The surface that the binder covers on this bacterial acyl-CoA-binding protein is mostly helical, with a small contribution from loop residues. It mixes aliphatic and aromatic side chains with positively charged lysines. The binder is a nanobody (VHH), whose three variable loops are called CDR1, CDR2 and CDR3.

Target sequence: MSDLASLFQTAQDEVVKLNDAPDVQTKLKLYALFKQASEGDVSGDRPGAINFVAQAKYDAWAKLKGVSSDGAKQQYIDLVEELKRNDS

Starting nanobody: QVQLQESGGGLVQAGGSLRLSCTYSGQIYHFDHLGWFRQAPGKERETVATIDNVLDATQYADAVKGRFTISRDNAKDTVYLEMNSLKPEDTAVYYCASGRDERGRRVIDNWGQGTQVTVSS

Here is the predicted structure of the unmutated complex.
């Protein structure tokens, strides 16, 4: 298991233990980074307006088009470390 | 691949309450939502409630609105179904399931084994 894969898993475990839950935009960014790391660029059509949560998830993921799997893992890790530094 | 295990079913009198639990394993971020489904004898399996994995947005079947509540505890890898004001027509096997919201449609990837809920009159 590579160090990056271990750090990425650790960051996933740590984010759910924060005292201050991340705000909506940060939750979407964490989701999007995870999806980019695991599945690559978003595919398919943007969801219809009836499901605004699905649209928000799609849009957040689409912003990461072209980011490599390892790049997305690193960005996820960095974001979680920032959240930990700012946690009460 | 997500693995799902239900618990908390049983026999309860009409008007009573029950809480179902579903623990999940695997990579939580590979699905978009978790949900509870039920199947009464001789009937098709139907959606009861779903909860989004990121924003906790919920959806409920009309038959259970105001009586059932779905919730999630990410630190325990558990989703719950609080069932209040139970009626005999709620009798069914209840299944936990995970799914993805791909291109505006729900895809159910994994099912639990099911837990029996029986509501006596």
């Amino acid at each position: 298991m590579s160090d990056l894969a271990s750090l990425f898993q650790t960051a996933q475990d740590e984010v759910v233990k924060l005292n201050d839950a991340p705000d909506v935009q940060t939750k979407l960014k964490l989701y999007a980074l995870f999806k980019q790391a695991s599945e690559g660029d978003v595919s398919g059509d943007r969801p219809g307006a009836i499901n605004f949560v699905a649209q928000a998830k799609y849009d957040a993921w689409a912003k990461l088009k072209g980011v490599s799997s390892d790049g997305a893992k690193q960005q996820y890790i960095d974001l979680v470390e920032e959240l930990k530094r700012n946690d009460s | 691949q997500v693995q799902l295990q239900e618990s908390g079913g049983g026999l309860v009198q009409a008007g009573g309450s029950l809480r179902l639990s579903c623990t999940y394993s695997g990579q939580i971020y590979h699905f978009d939502h978790l949900g509870w489904f039920r199947q009464a004898p001789g009937k098709e399996r139907e959606t009861v409630a779903t909860i989004d994995n990121v924003l906790d947005a919920t959806q409920y079947a009309d038959a259970v609105k105001g009586r059932f509540t779905i919730s999630r505890d990410n630190a325990k890898d558990t989703v719950y179904l609080e069932m209040n004001s139970l009626k005999p027509e709620d009798t069914a096997v209840y299944y936990c399931a995970s799914g993805r919201d791909e291109r505006g449609r729900r895809v159910i990837d994994n099912w639990g084994q099911g837990t029996q809920v029986t509501v006596s009159s």

All structures and changes in binding described here are predictions, and none comes from a measurement. Each candidate is made by swapping residues in the parent sequence, the best nanobody up to that point, and is compared with it. Residues are numbered sequentially along each chain, not by an antibody convention.

## Candidate 1: Y29G and D32G

The CDR1 swaps Y29G and D32G are together strongly disfavored by the calculation. In the parent sequence, Tyr29 rests against target Phe34, while Asp32 forms a salt bridge and a backbone hydrogen bond with target Lys57. The candidate has no reliable bound pose. Glycine removes both side chains and may loosen the loop, but the two swaps cannot be judged separately.

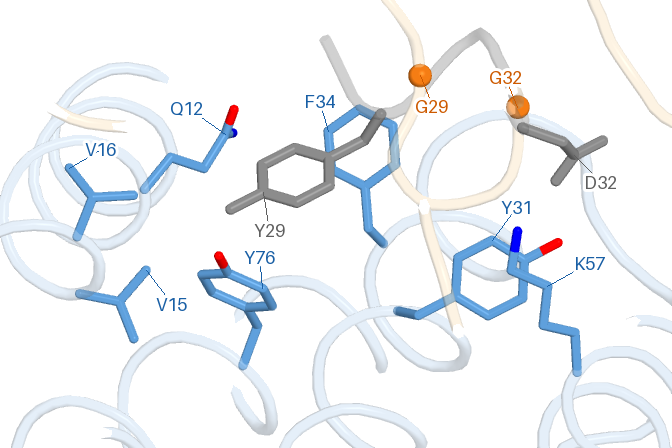
Y29G and D32G, laid onto the parent's pose near target Tyr31, Phe34 and Lys57, with old side chains gray, new ones orange and target residues blue. In every panel, a dashed line is a polar contact in that particular model; the text follows the consensus of the predictions, so the two can differ.

## Candidate 2: E102V

The calculation is essentially indifferent to E102V. Neither glutamate nor valine at this CDR3 position keeps a steady contact with the target, which may be why removing the charge matters so little. The parent sequence is retained.

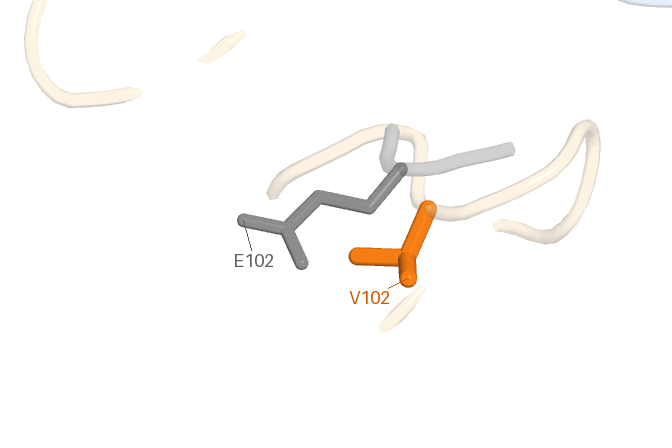
E102V, with no target residue near enough to be drawn.

## Candidate 3: D52Y

D52Y, in CDR2, is heavily disfavored. Binder Asp52 lies against target Val53 and pairs its charge with target Lys57, whereas the tyrosine version cannot be placed with confidence. Loss of the salt bridge, crowding by the ring, or both could be responsible.

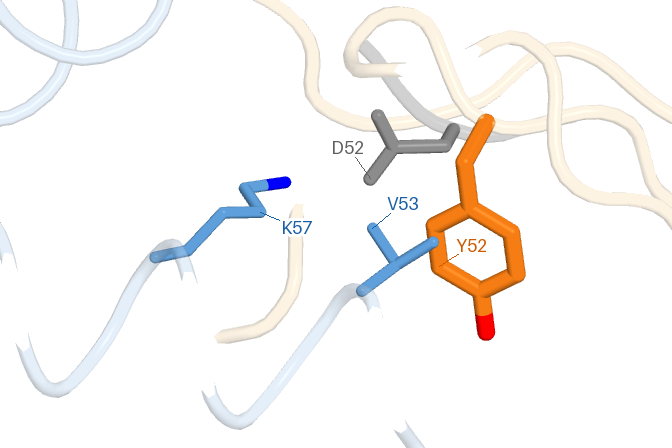
D52Y beside target Val53 and Lys57.

## Candidate 4: L55F and E102V

The calculation favors L55F combined with E102V. In CDR2, Leu55 touches only Val53 of the target, but Phe55 reaches target Val24, Leu28, Phe52 and Ala56 as well. Binder Val54 gains a backbone hydrogen bond to target Lys27, although framework Arg72 now brings a like charge near that lysine.

Binder Val102 still has no lasting contact, and E102V alone is neutral, so the gain probably comes from the larger ring covering a hydrophobic patch. Both swaps enter the parent sequence.

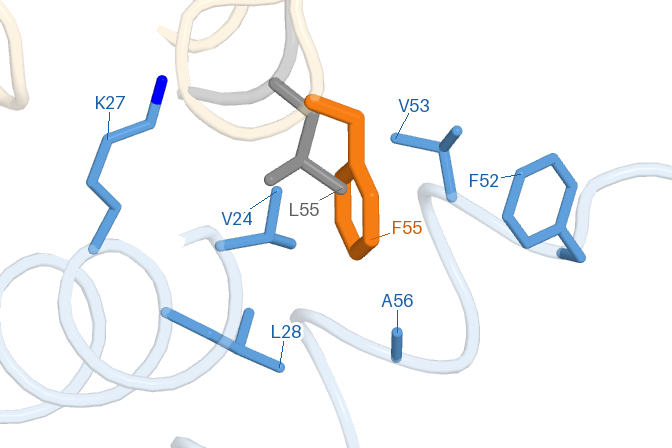
L55F among target Val24, Leu28, Phe52, Val53 and Ala56.

## Candidate 5: Q27D and D32S

Pairing Q27D with D32S in CDR1 is disfavored. Binder Gln27 touches target Gln12 and Phe34, and the shorter aspartate reaches only Gln12. Binder Ser32 keeps the backbone hydrogen bond to target Lys57 but lacks the aspartate's salt bridge and its hydrogen bond to target Tyr31.

Binder Tyr29 and Val54 also lose their packing against Tyr31. New contacts from Tyr29 to target Val15 and from binder Asp101 to target Lys57, the latter a salt bridge, apparently do not compensate. Either swap could account for the decline.

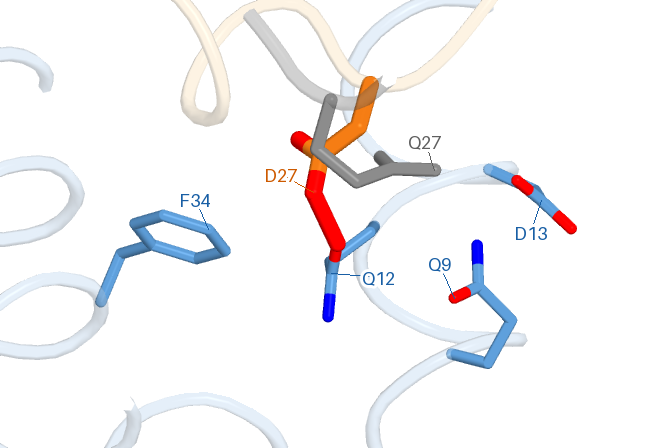
Q27D near target Gln9, Gln12, Asp13 and Phe34.

## Candidate 6: F55Y

F55Y is disfavored by a wide margin. The tyrosine retains the contacts with target Val24, Phe52, Val53 and Ala56, losing only Leu28. That difference hardly explains so large an effect. One possibility is that the added hydroxyl must shed water in a nonpolar site that offers it no hydrogen-bond partner.

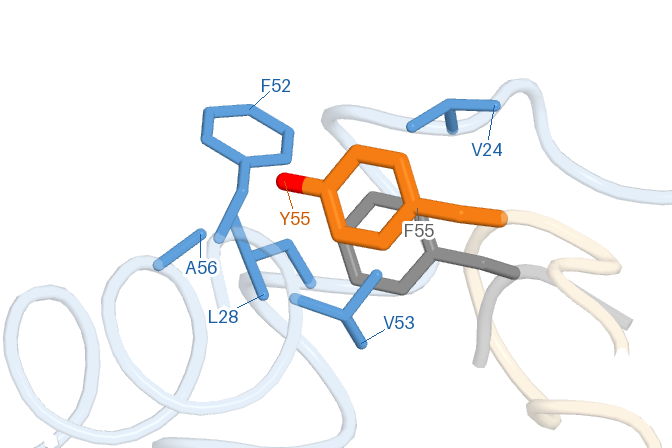
F55Y with target Val24, Leu28, Phe52, Val53 and Ala56.

## Candidate 7: D101T

The calculation disfavors D101T in CDR3. Binder Asp101 only grazes target Ala54 and Lys57, and threonine makes no persistent contact. Even that light touch, or a negative charge near the lysine, may be worth something.

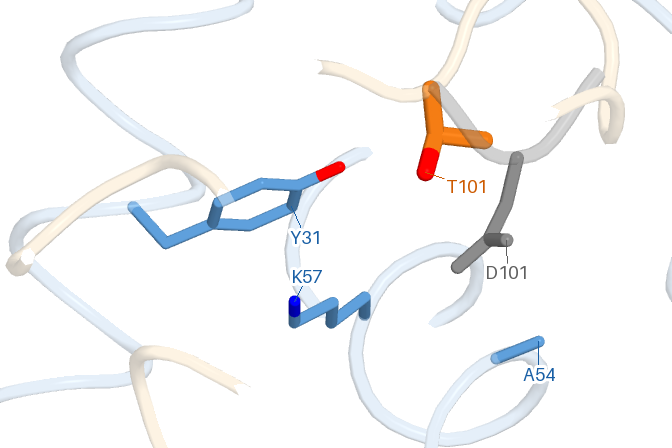
D101T near target Tyr31, Ala54 and Lys57.

## Candidate 8: D56S and R106E

Together, D56S in CDR2 and R106E in CDR3 are disfavored. Serine gives up the salt bridge from binder Asp56 to target Lys27, while position 106 has no stable contact before or after. CDR1 also rearranges: Tyr29 leaves target Leu30, Tyr31 and Phe34 for Val15 and Val16, and binder His30 picks up target Gln12. The lost salt bridge is a plausible cause, though neither swap is tested alone.

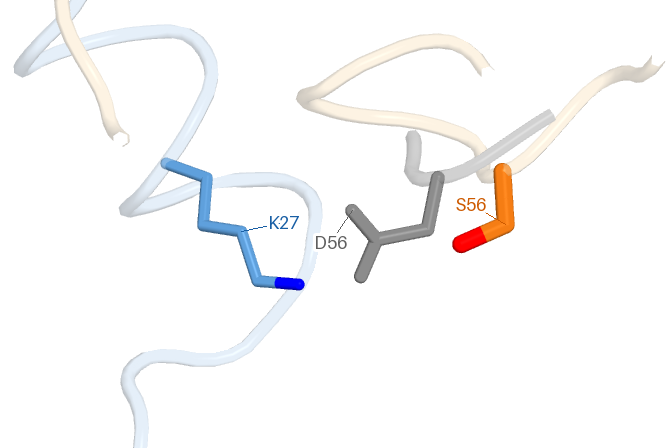
D56S beside target Lys27.

## Candidate 9: F55D

F55D is strongly disfavored by the calculation. The parent's Phe55 sits on target Val24, Leu28, Phe52, Val53 and Ala56, and with aspartate no dependable pose emerges. A short, charged side chain would cover little of this patch and be costly to bury there.

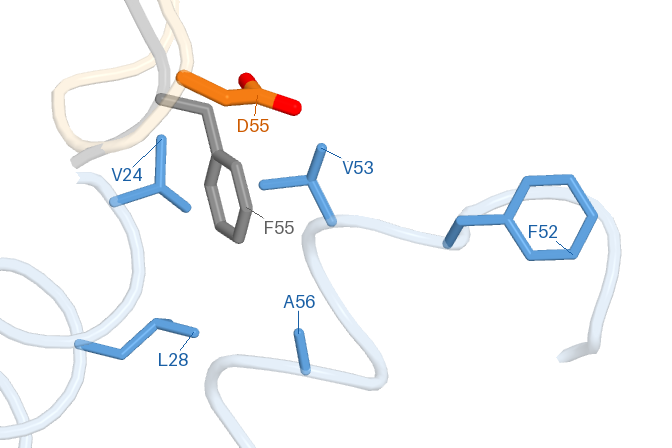
F55D with target Val24, Leu28, Phe52, Val53 and Ala56.

## Candidate 10: Y29W and D32I

The calculation weighs heavily against Y29W with D32I. The pose shifts, and where binder Tyr29 lies on target Leu30, Tyr31 and Phe34, tryptophan instead meets Val15, Val16, Pro22 and Lys27. Binder Ile32 keeps none of the aspartate's bonds to target Tyr31 and Lys57.

Binder His30 and Phe55 lose target Phe34 and Phe52 respectively, while binder Asp101 gains a backbone hydrogen bond to target Lys35. Both the added bulk and the missing charge may contribute.

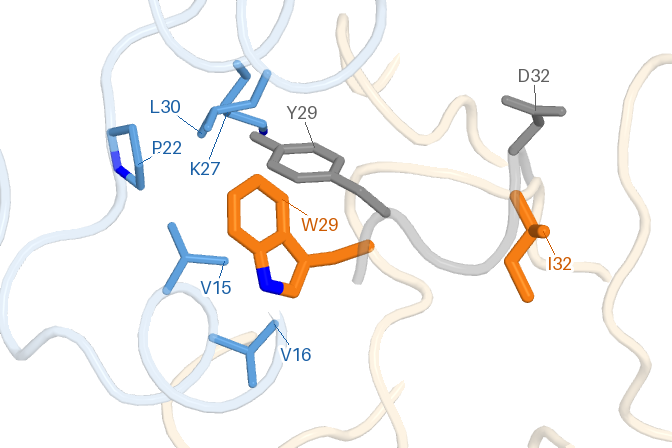
Y29W and D32I, with the old binder laid onto the new pose near target Val15, Val16, Pro22, Lys27 and Leu30.

## Candidate 11: Y29F

Y29F comes out about level with the parent sequence and is not kept. Phenylalanine preserves the packing on target Leu30, Tyr31 and Phe34 and adds Tyr76, while binder Phe55 loses touch with target Phe52. The tyrosine hydroxyl at position 29 therefore seems dispensable.

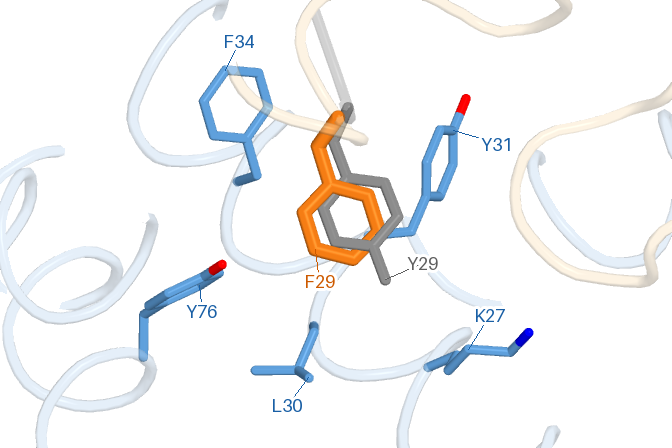
Y29F among target Leu30, Tyr31, Phe34 and Tyr76.

## Candidate 12: Y29D

At the same position, Y29D is disfavored. Aspartate still touches target Phe34 and forms a hydrogen bond to target Tyr76, but no longer reaches Leu30 or Tyr31. Alongside the neutral Y29F, this suggests that a ring's broad packing is worth more here than the new polar bond.

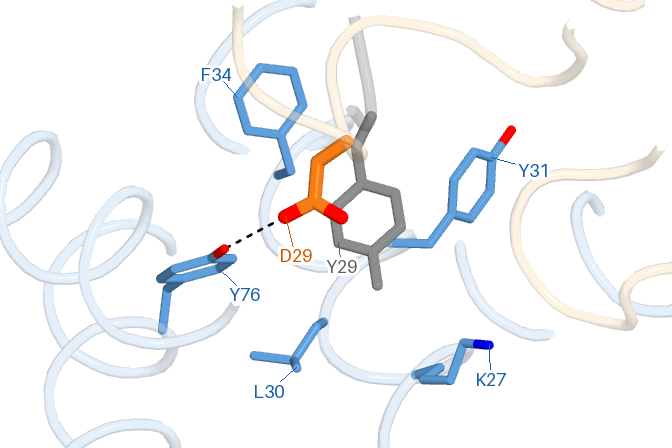
Y29D near target Leu30, Tyr31, Phe34 and Tyr76.

## Candidate 13: N53R

The CDR2 swap N53R is sharply disfavored. Binder Asn53 hydrogen-bonds to target Lys57, and the arginine version yields no trustworthy pose. Arginine is long and positively charged, so it probably both forfeits the bond and repels the lysine.

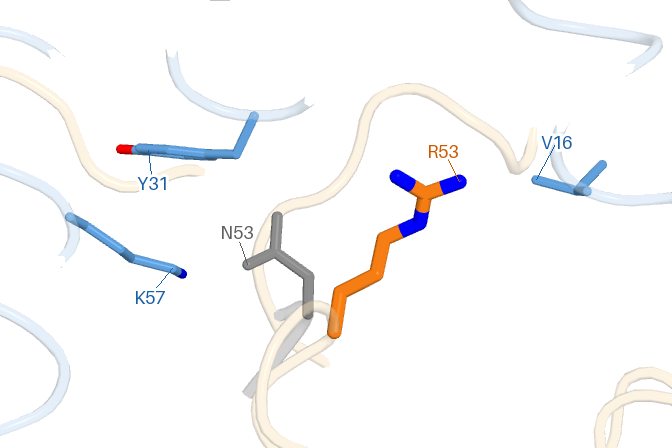
N53R near target Val16, Tyr31 and Lys57.

## Candidate 14: D32F

The calculation strongly disfavors D32F. The salt bridge and backbone hydrogen bond to target Lys57 disappear, as does the hydrogen bond to target Tyr31, and the new ring finds no steady partner. Binder Tyr29 moves from target Leu30, Tyr31 and Phe34 to Val15 and Val16, while binder His30 gains target Leu30. Since this swap is made alone, it suggests that Asp32 both grips the target and helps position CDR1.

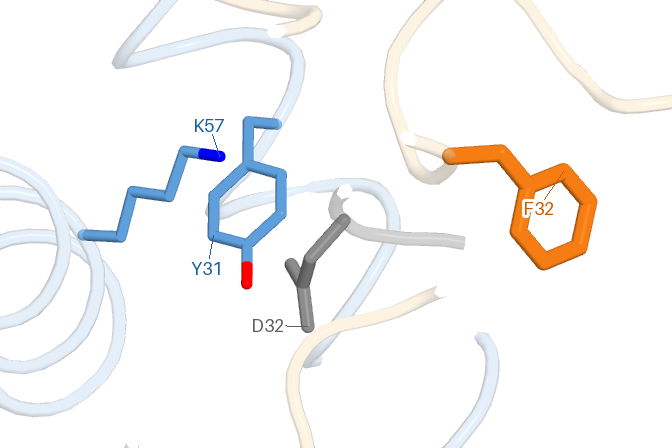
D32F beside target Tyr31 and Lys57.

## Candidate 15: D32E and F55L

D32E with the reversion F55L is disfavored. Binder Glu32 keeps the negative charge yet holds neither Tyr31 nor Lys57 of the target, perhaps because it is too long. Binder Leu55 retains only Val24 and Val53 of the target's hydrophobic patch.

The pose shifts too, with binder Tyr29 trading target Leu30 and Tyr31 for Gln12 and Asp13, and binder Gln27 trading target Gln12 for Val16. Both swapped positions lose contacts, so their shares are unresolved.

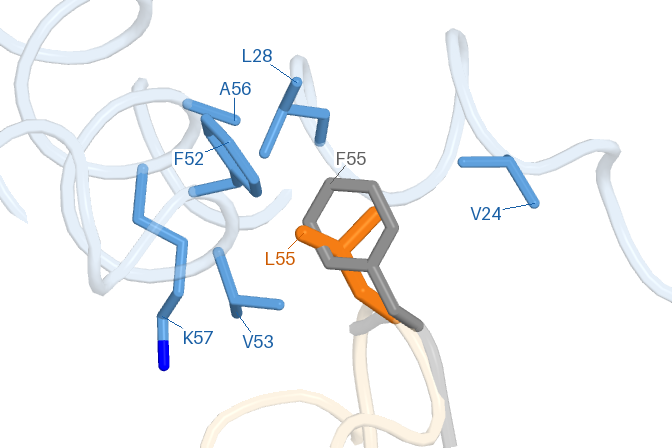
F55L with target Val24, Leu28, Phe52, Val53 and Ala56.

## Candidate 16: H30Q

H30Q, in CDR1, is favored by the calculation. Histidine and glutamine both lie against target Phe34, so the contacts do not explain the preference. The swap joins L55F and E102V in the parent sequence.

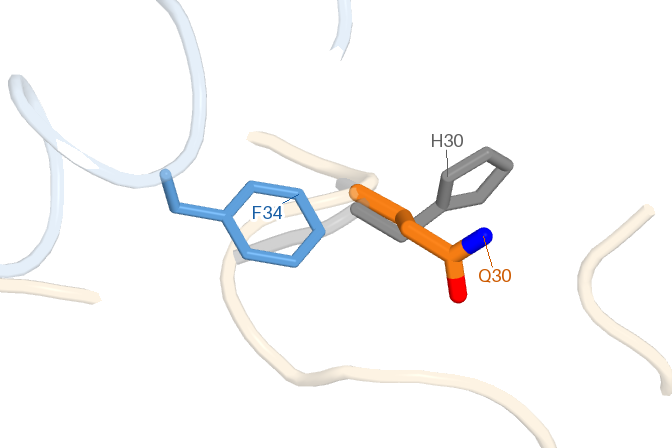
H30Q beside target Phe34.

## Candidate 17: V54I

The calculation disfavors V54I in CDR2. Like valine, isoleucine touches target Lys27, Leu28, Tyr31 and Lys57, but the backbone hydrogen bond to Lys27 is gone. Binder Asp56 also loses its salbridge-forming contact with that lysine, and framework Asn74 parts from target Val16. The extra carbon may push the nanobody slightly out of a snug fit.

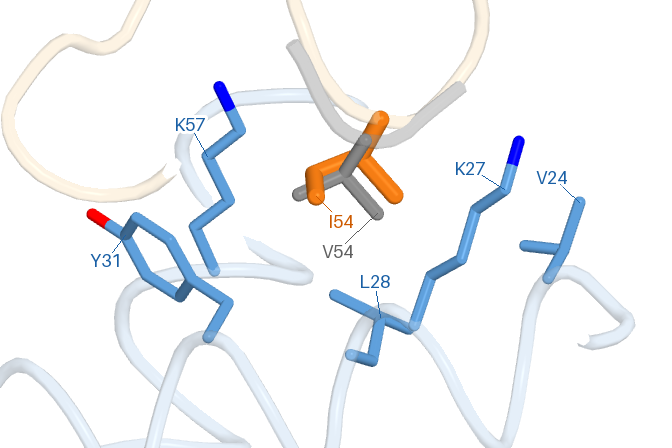
V54I among target Lys27, Leu28, Tyr31 and Lys57.

## Candidate 18: F55M

F55M is disfavored. In the current parent sequence Phe55 contacts target Val24, Leu28, Val53 and Ala56, of which methionine keeps only the valines. Binder Val54 loses its backbone hydrogen bond to target Lys27, and relief of the like-charge approach between binder Arg72 and that lysine seems not to offset this. Hydrophobicity without the ring's breadth appears insufficient.

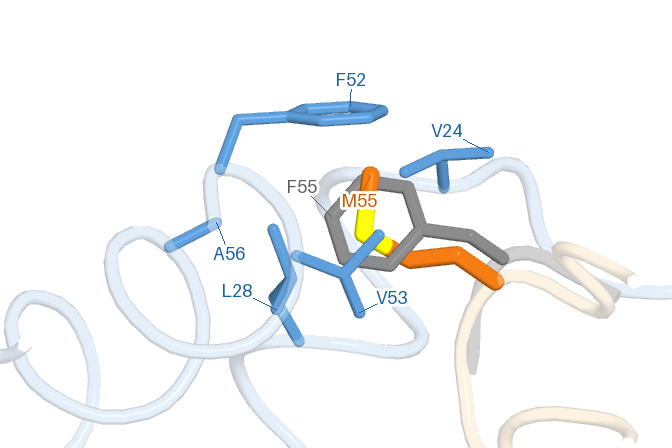
F55M with target Val24, Leu28, Phe52, Val53 and Ala56.

## Candidate 19: D101Y

The calculation favors D101Y. In the parent sequence Asp101 touches only target Ala54, whereas tyrosine extends across target Val53, Ala54 and Lys57. Threonine here loses contact and is disfavored, so the benefit likely comes from the ring's reach more than from removing the charge. The swap is carried forward.

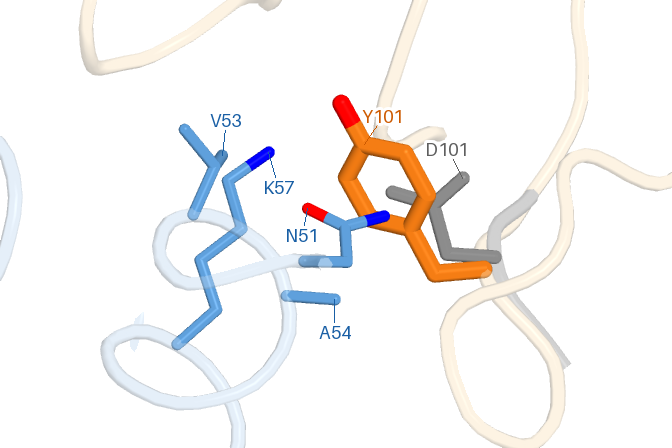
D101Y near target Asn51, Val53, Ala54 and Lys57.

## The resulting design and the target's preferences

Candidate 19 is the best design overall, carrying H30Q, L55F, D101Y and the apparently neutral E102V. The calculation strongly favors it over the starting nanobody, and its interface is predicted with confidence.

Final nanobody: QVQLQESGGGLVQAGGSLRLSCTYSGQIYQFDHLGWFRQAPGKERETVATIDNVFDATQYADAVKGRFTISRDNAKDTVYLEMNSLKPEDTAVYYCASGRYVRGRRVIDNWGQGTQVTVSS

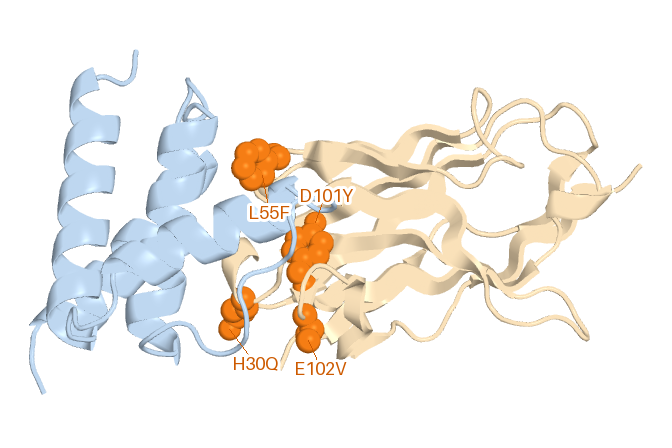
The final complex, with the target pale blue, the binder pale orange and side chains that differ from the start as orange spheres.

The predictions favor a binder that surrounds target Lys57 with short acidic or polar side chains: aspartates at 32 and 52 and asparagine at 53. Nearby, a compact Val54 and an acidic Asp56 engage target Lys27, though the evidence for Asp56 comes from a paired swap.

Around this polar center, the predictions favor aromatic packing. Binder position 55 prefers phenylalanine for the patch formed by target Val24, Leu28, Val53 and Ala56. Position 29 accepts tyrosine or phenylalanine against target Leu30, Tyr31 and Phe34, and position 101 benefits from tyrosine over target Val53, Ala54 and Lys57. Glutamine is preferred to histidine at binder position 30, for reasons that remain unclear.

The changes to avoid, as computed, are bulky or positive replacements for the polar partners of target Lys57, isoleucine at binder position 54, aspartate at 29, threonine at 101, and a hydroxyl, a negative charge or a flexible chain at 55.